The target is ribosomal-protein-alanine N-acetyltransferase.

Target sequence: MIRRCTEEDIPQVAEIENLSFSRPYPAFVFKKYLRARFLVHEEEGKITGYIIGVKMGSKGIIISLAVHPEYRGKGHGKKLIEELVRIMDAGIIELQVRRSNTEALKFYQSVGFERKGILPAYYGDGEDAVVMFMKKG

Starting binder: MTEEEFYSLMEKLLDLIDEFDAEDSDDDELEEKAREILKQLIGTPIADVIISKMSKEELKEALKEFREYMGA

Every structure and binding effect described here is computed, and none has been measured.

## Trial 1: Pro45, Ala47, Met54 and Met70

The variant carrying P45R, A47E, M54I and M70K is predicted to bind worse than the starting design. Three edits put charged side chains into the binder's third and fourth helices, and M54I adds a branched one to a loop. Neither design has a reliable placement on the target, so contacts cannot explain the loss. The start remains the running best.

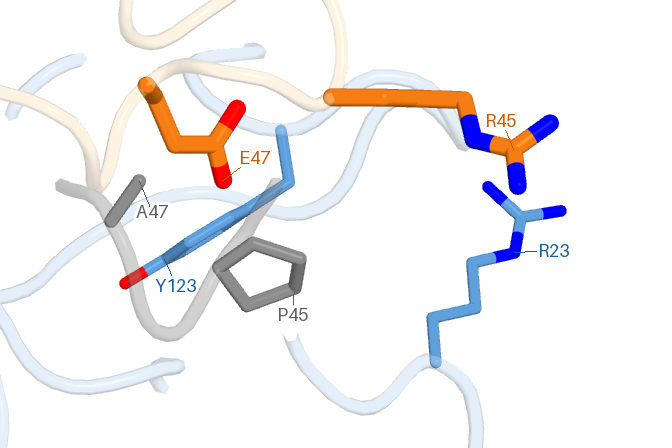
P45R and A47E near target Arg23 and Tyr123, with the old binder laid onto the new pose, old side chains in gray, new ones in orange and target residues in blue. Each close-up shows one of several predicted models, with close polar atoms joined by dashes; the text follows the consensus of the predictions, so the two can differ.

## Trial 2: Glu68

The predicted outcome of E68M is no real change in binding. An acid in the binder's fourth helix becomes a flexible hydrophobic residue, but the binder still has no dependable pose. The edit is dropped.

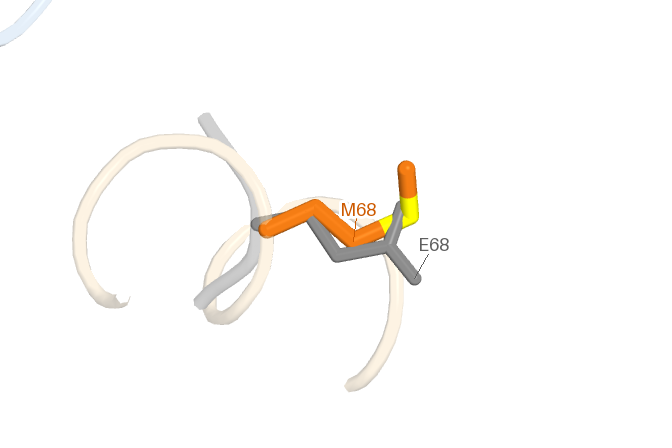
E68M, with no target residue close enough to be drawn.

## Trial 3: Glu3, Pro45, Ile46 and Asp48

I'd call the combination of E3Q, P45N, I46V and D48F a loser for predicted binding. It removes an acid from the binder's first helix and reworks the start of the third. With docking uncertain before and after, I can't blame any one edit, and none is kept.

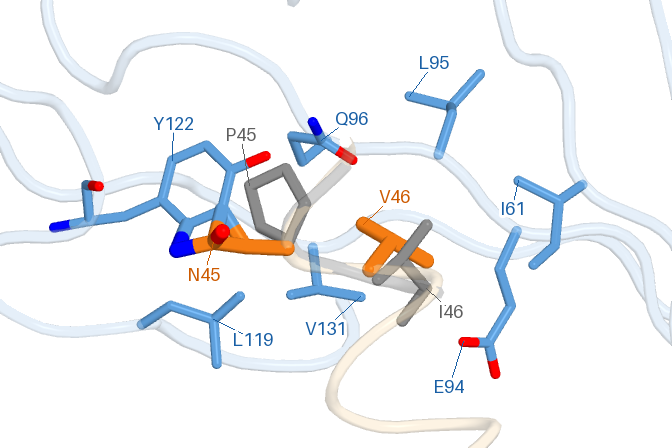
I46V and P45N with target Ile61, Glu94, Leu95, Gln96, Leu119, Tyr122 and Val131.

## Trial 4: Ala62

Next is A62G, and the computed verdict is neutral. Removing this methyl group from the binder's fourth helix leaves the pose unresolved. Glycine generally weakens a helix, but no clear cost shows here. Ala62 stays.

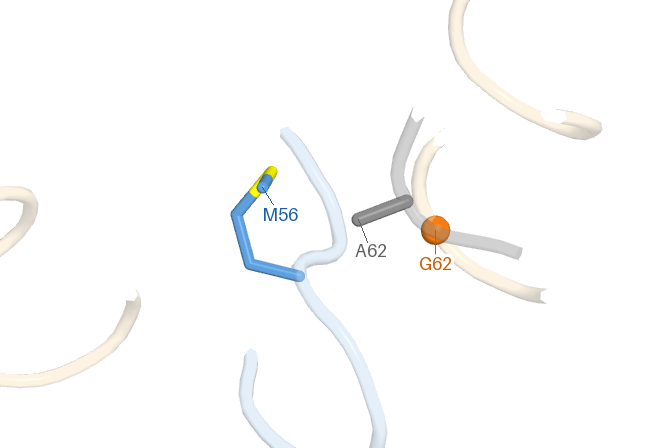
A62G with target Met56.

## Trial 5: Met70

For the M70F variant, the modelled interface binds better. The binder now settles into a credible pose, with Phe70, in its fourth helix, lying against Lys32 and Tyr33 on a target helix. A rigid ring can cover both the aliphatic stem of a lysine and a neighbouring tyrosine, and I suspect it anchors the binder more firmly than flexible methionine could. This becomes the running best.

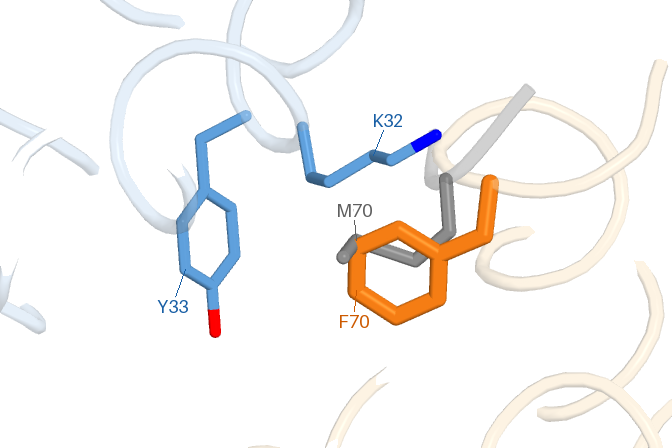
M70F with target Lys32 and Tyr33.

## Trial 6: Pro45

The outcome of P45E is a predicted loss of binding. Binder Pro45, at the start of the third helix, rests against target Gln96, Tyr122, Tyr123 and Ala129; with glutamate there, the pose becomes uncertain. Proline suits a helix's first turn and packs well against aromatic rings, so a flexible acid probably sacrifices both shape and packing. The earlier losses involving arginine and asparagine fit this, though other edits accompanied them. Pro45 stays.

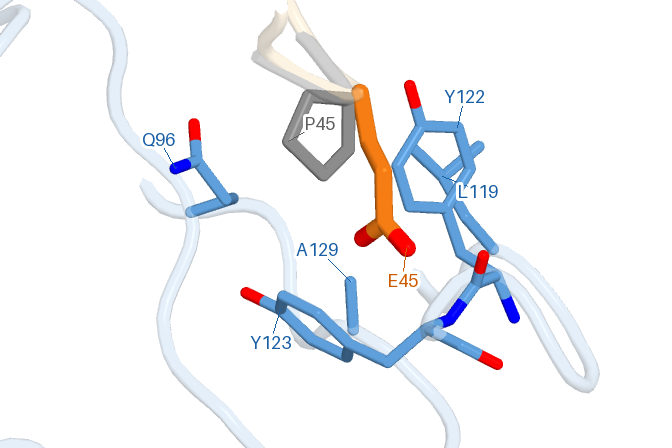
P45E laid onto the earlier design's pose, with target Gln96, Leu119, Tyr122, Tyr123 and Ala129.

## Trial 7: Tyr69

I'd call Y69A a loser for modelled binding. In the running best, Tyr69 reaches from the binder's fourth helix to target Arg35 and Ala36, in a loop, and Val54, on a strand. The alanine variant no longer docks convincingly, presumably because a methyl group cannot span that surface. The edit is discarded.

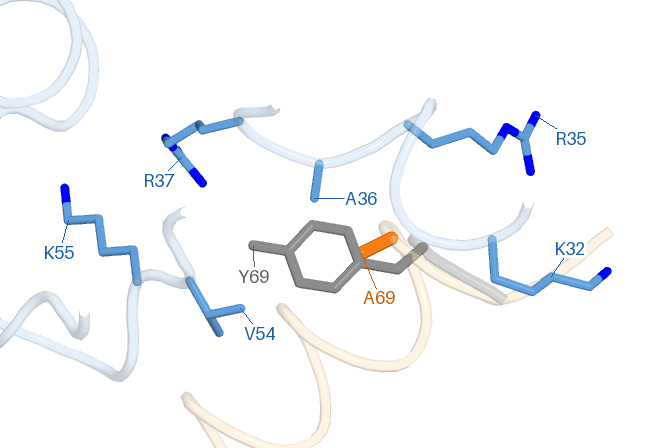
Y69A with target Arg35, Ala36, Val54 and their neighbours.

## Trial 8: Tyr7

Y7H comes out neutral for predicted binding. Tyr7, in the binder's first helix, packs against target Lys32, and histidine keeps that contact while adding a hydrogen bond. Elsewhere, binder Pro45 leaves target Tyr123, and binder Glu65 loses its salt bridge to target Arg37. The gain and losses may simply cancel. Tyr7 is retained.

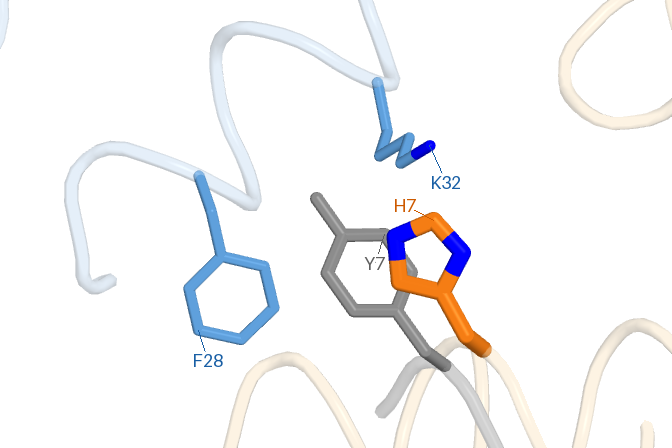
Y7H with target Phe28 and Lys32.

## Trial 9: Phe6, Ile42, Tyr69 and Ala72

With F6H, I42V, Y69F and A72G together, the binder is predicted to bind far worse, and it loses its defined pose. In the running best, binder Phe6 lies against target Phe28 and Lys32, Ile42 meets target Met56, Tyr69 covers target Arg35, Ala36 and Val54, and the terminal Ala72 just grazes target Arg35. Each edit trims a side chain, and histidine also adds polarity. Thinner packing at several sites is a plausible cause, but the effects can't be separated. None is carried forward.

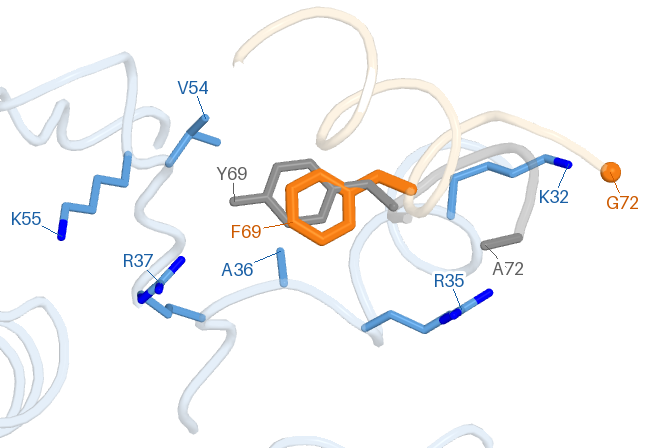
Y69F and A72G with target Arg35, Ala36, Val54 and their neighbours.

## Trial 10: Tyr69

The computed outcome of Y69Q is a loss of binding. Glutamine is longer than alanine and can form hydrogen bonds, yet this variant also lacks a trustworthy pose. In this setting, its amide apparently cannot replace the ring's packing against target Arg35, Ala36 and Val54. The running best is still the M70F design.

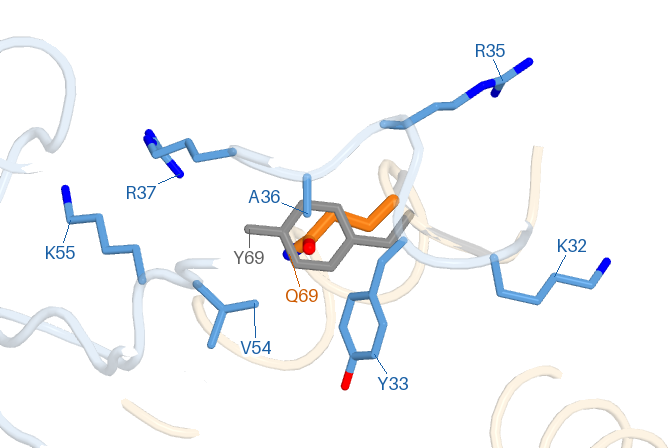
Y69Q laid onto the earlier design's pose, with target Arg35, Ala36, Arg37, Val54 and Lys55.

## Trial 11: Glu3, Ile50, Phe66 and Glu68

I'd call E3Q, I50V, F66S and E68L collectively a loser for expected binding. Before the edits, binder Glu3 touches target Phe28, Ile50 packs against target Lys59 and Ile61, Phe66 covers target Val54 and Met56, and Glu68 only brushes target Arg35. Afterwards there is no reliable pose. Putting a small polar serine over hydrophobic strand residues looks costly, but nothing isolates that edit. The set is dropped.

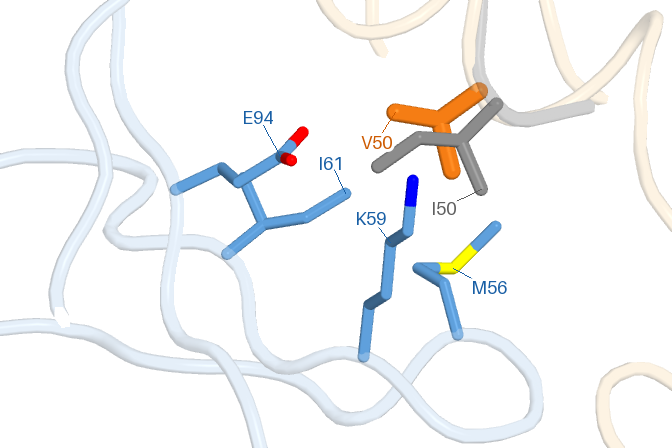
I50V laid onto the earlier design's pose, with target Met56, Lys59, Ile61 and Glu94.

## Trial 12: Thr44, Ile46, Glu65 and Tyr69

For T44N, I46L, E65D and Y69Q together, the predicted verdict is a gain. In the binder loop before the third helix, Thr44 skimmed several target residues, whereas Asn44 packs against Ile63. Leu46 keeps isoleucine's contacts with target Glu94, Leu95 and Val131 and also reaches Ile61.

In the fourth helix, Asp65 gives up glutamate's salt bridge to target Arg37, instead lying against Lys55 and hydrogen bonding to the Gly57 backbone. Gln69 trades tyrosine's packing for hydrogen bonds to target Arg37 and the Lys55 backbone, and packs on Lys55 too.

The change spreads. The backbones of binder Leu41 and Ile42 now hydrogen bond to target Lys32 and Tyr33 respectively, and binder Ala47 meets target Met56. Meanwhile, binder Tyr7 leaves target Lys32, and Pro45 leaves target Gln96 and Tyr123.

Y69Q was unfavorable alone, so its value seems to depend on its neighbours; perhaps the shorter Asp65 frees Arg37 for it. No single edit can take the credit, and all four enter the running best.

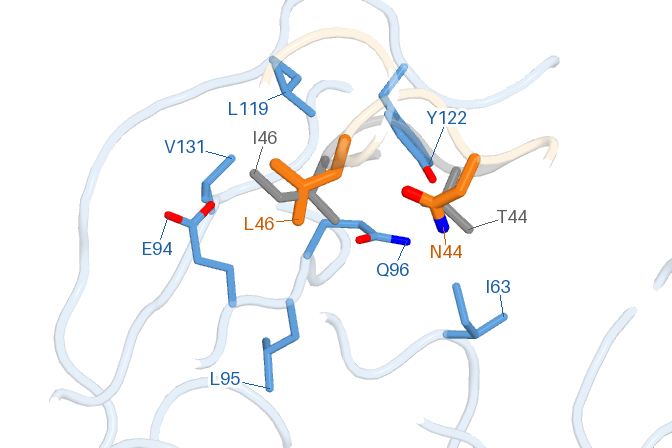
I46L and T44N with target Ile63, Glu94, Leu95, Val131 and their neighbours.

## Trial 13: Leu14

The L14E variant is predicted to bind far better. Neither leucine nor glutamate at this position in the binder's first helix makes lasting contact with the target. The differences lie elsewhere: binder Met1 gains target Lys32, and Ile42 moves from target Met56 to Val54 and Ile63. Binder Met54 and Ala62 also leave target Met56. The edit may alter how the helices sit together, but the contacts don't reveal why the gain is so large. This is the new running best.

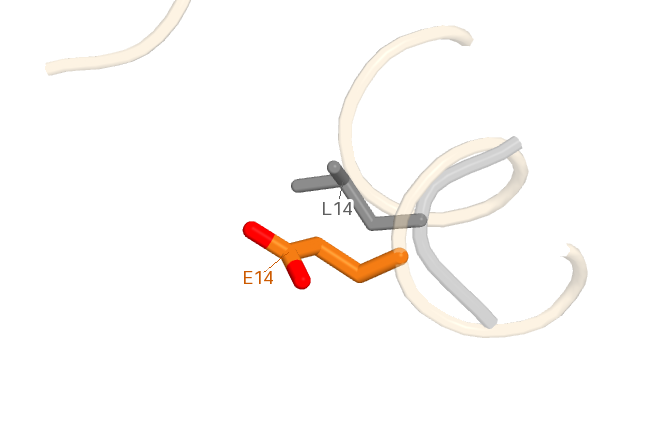
L14E, with no target residue near enough to be drawn.

## Trial 14: Gly71

The outcome of G71L is a large predicted loss of binding. Gly71, just past the binder's last helix, hydrogen bonds through its backbone to target Arg35, while leucine holds no persistent contact. The preceding rearrangement also reverses: binder Met1 leaves target Lys32, and binder Ile42, Met54 and Ala62 return to target Met56. Glycine can adopt backbone angles that leucine disfavors, which may be what this hydrogen bond requires. Gly71 stays.

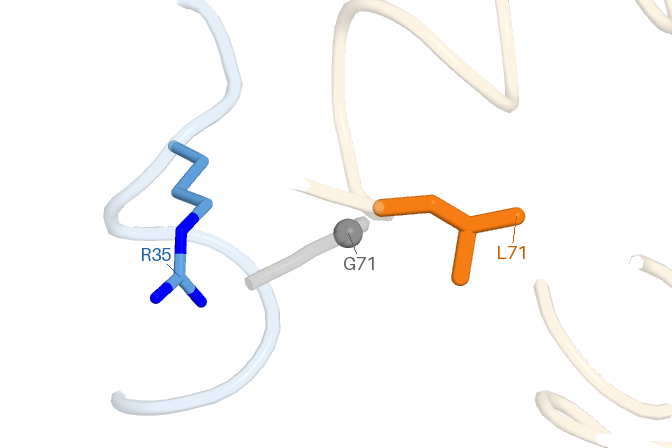
G71L with target Arg35.

## Trial 15: Met1

I'd call M1Y a heavy loser for predicted binding. At the binder's N-terminus, methionine packs against target Lys32. Tyrosine hydrogen bonds to that lysine instead and packs on target Phe28, while binder Leu46 picks up target Gln96. These contacts look attractive and don't explain the loss, a reminder that added contacts need not mean a better design. Met1 is retained.

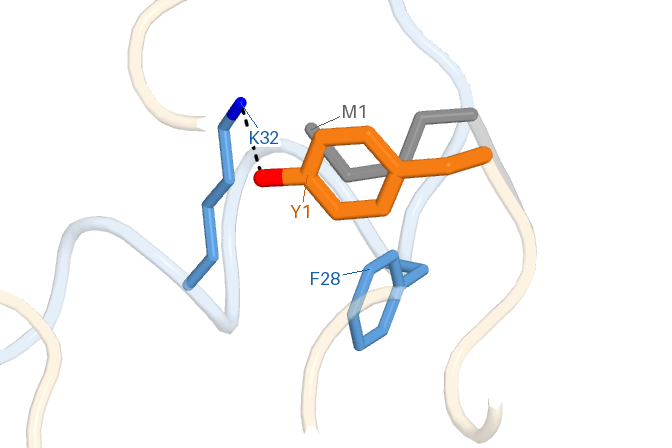
M1Y with target Phe28 and Lys32.

## Trial 16: Leu46

The computed verdict on L46F is a large loss. Binder Leu46 sits against target Ile61, Glu94, Leu95, Leu119 and Val131, all on strands. Phenylalanine keeps those partners and adds Gln96 and a backbone hydrogen bond to Tyr122, while binder Val49 gains target Leu119.

However, binder Met1 loses target Lys32, and Ile42 slips from target Val54 and Ile63 back to Met56, gaining a backbone hydrogen bond to Lys32. I infer that the bulkier ring shifts the binder out of its preferred seating, since the same packing was lost with G71L. Leu46 stays.

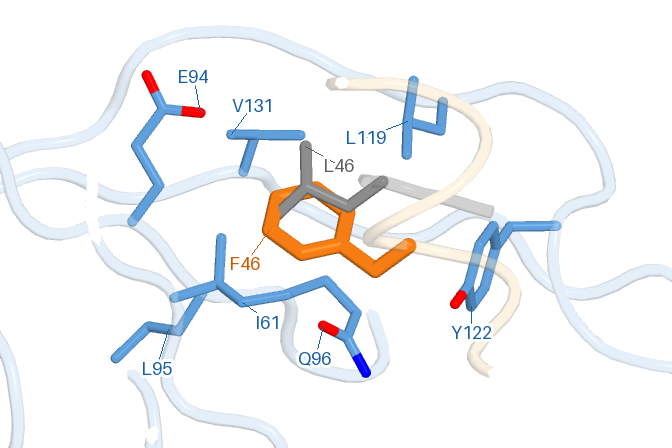
L46F with target Ile61, Glu94, Leu95, Gln96, Leu119, Tyr122 and Val131.

## Trial 17: Val49

The V49K variant is expected to bind no differently. Val49, in the binder's third helix, scarcely reaches target Leu119, whereas the longer lysine packs against it. This looks like an edge position, where the charged tip could stay in solvent and extra contact buys little. The edit is not kept.

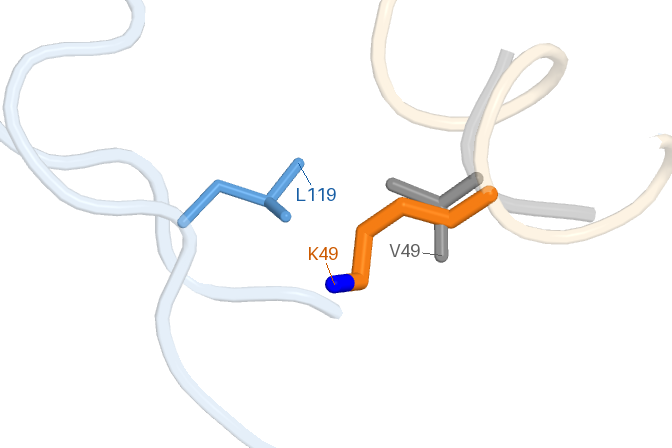
V49K with target Leu119.

## What the target wants

The best design overall comes from trial 13. It carries L14E, T44N, I46L, E65D, Y69Q and M70F, has a confidently modelled interface, and is predicted to bind far better than the start.

Final binder: MTEEEFYSLMEKLEDLIDEFDAEDSDDDELEEKAREILKQLIGNPLADVIISKMSKEELKEALKDFREQFGA

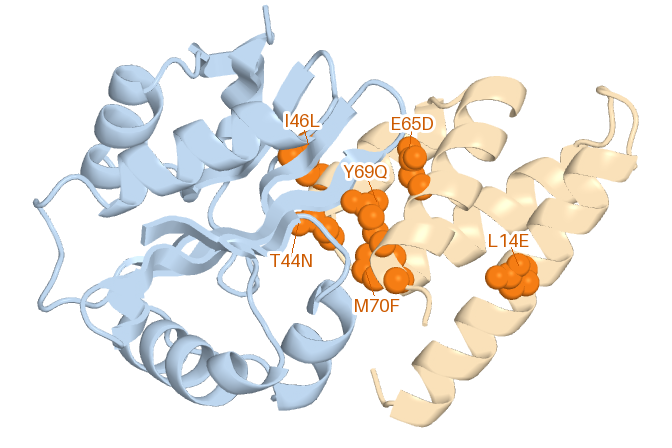
The final complex, with the target in pale blue, the binder in pale orange and side chains that differ from the start as orange spheres.

The predictions favor hydrophobic cover for the target's helix and neighbouring strands. On the helix, that means an aromatic ring at binder position 70 against Lys32 and Tyr33, with binder Phe6 over Phe28 and Lys32, and Met1 beside Lys32. On the strands, it means binder Ile42 against Val54 and Ile63, Phe66 over Val54 and Met56, and a medium aliphatic side chain at position 46 against Ile61, Leu95, Leu119 and Val131. Binder Pro45 belongs beside target Tyr122.

Around that packing, they favor well-placed polar groups. Binder Asp65 forms a salt bridge with target Lys55 in the final model, and Gln69 hydrogen bonds to target Arg37 and the Lys55 backbone, though both were favorable only as part of a set with Asn44 and Leu46. Glycine at binder position 71 offers its backbone to target Arg35, and glutamate is strongly preferred to leucine at position 14, despite making no steady contact.

The changes to avoid in the binder are a charge at position 45, an aromatic ring at 46, tyrosine at 1, leucine at 71, and replacing Tyr69 with alanine or glutamine on its own. Extra contacts at positions 7 and 49 bring no predicted benefit, and preserving the fit of the whole binder appears to matter more than enlarging any one contact.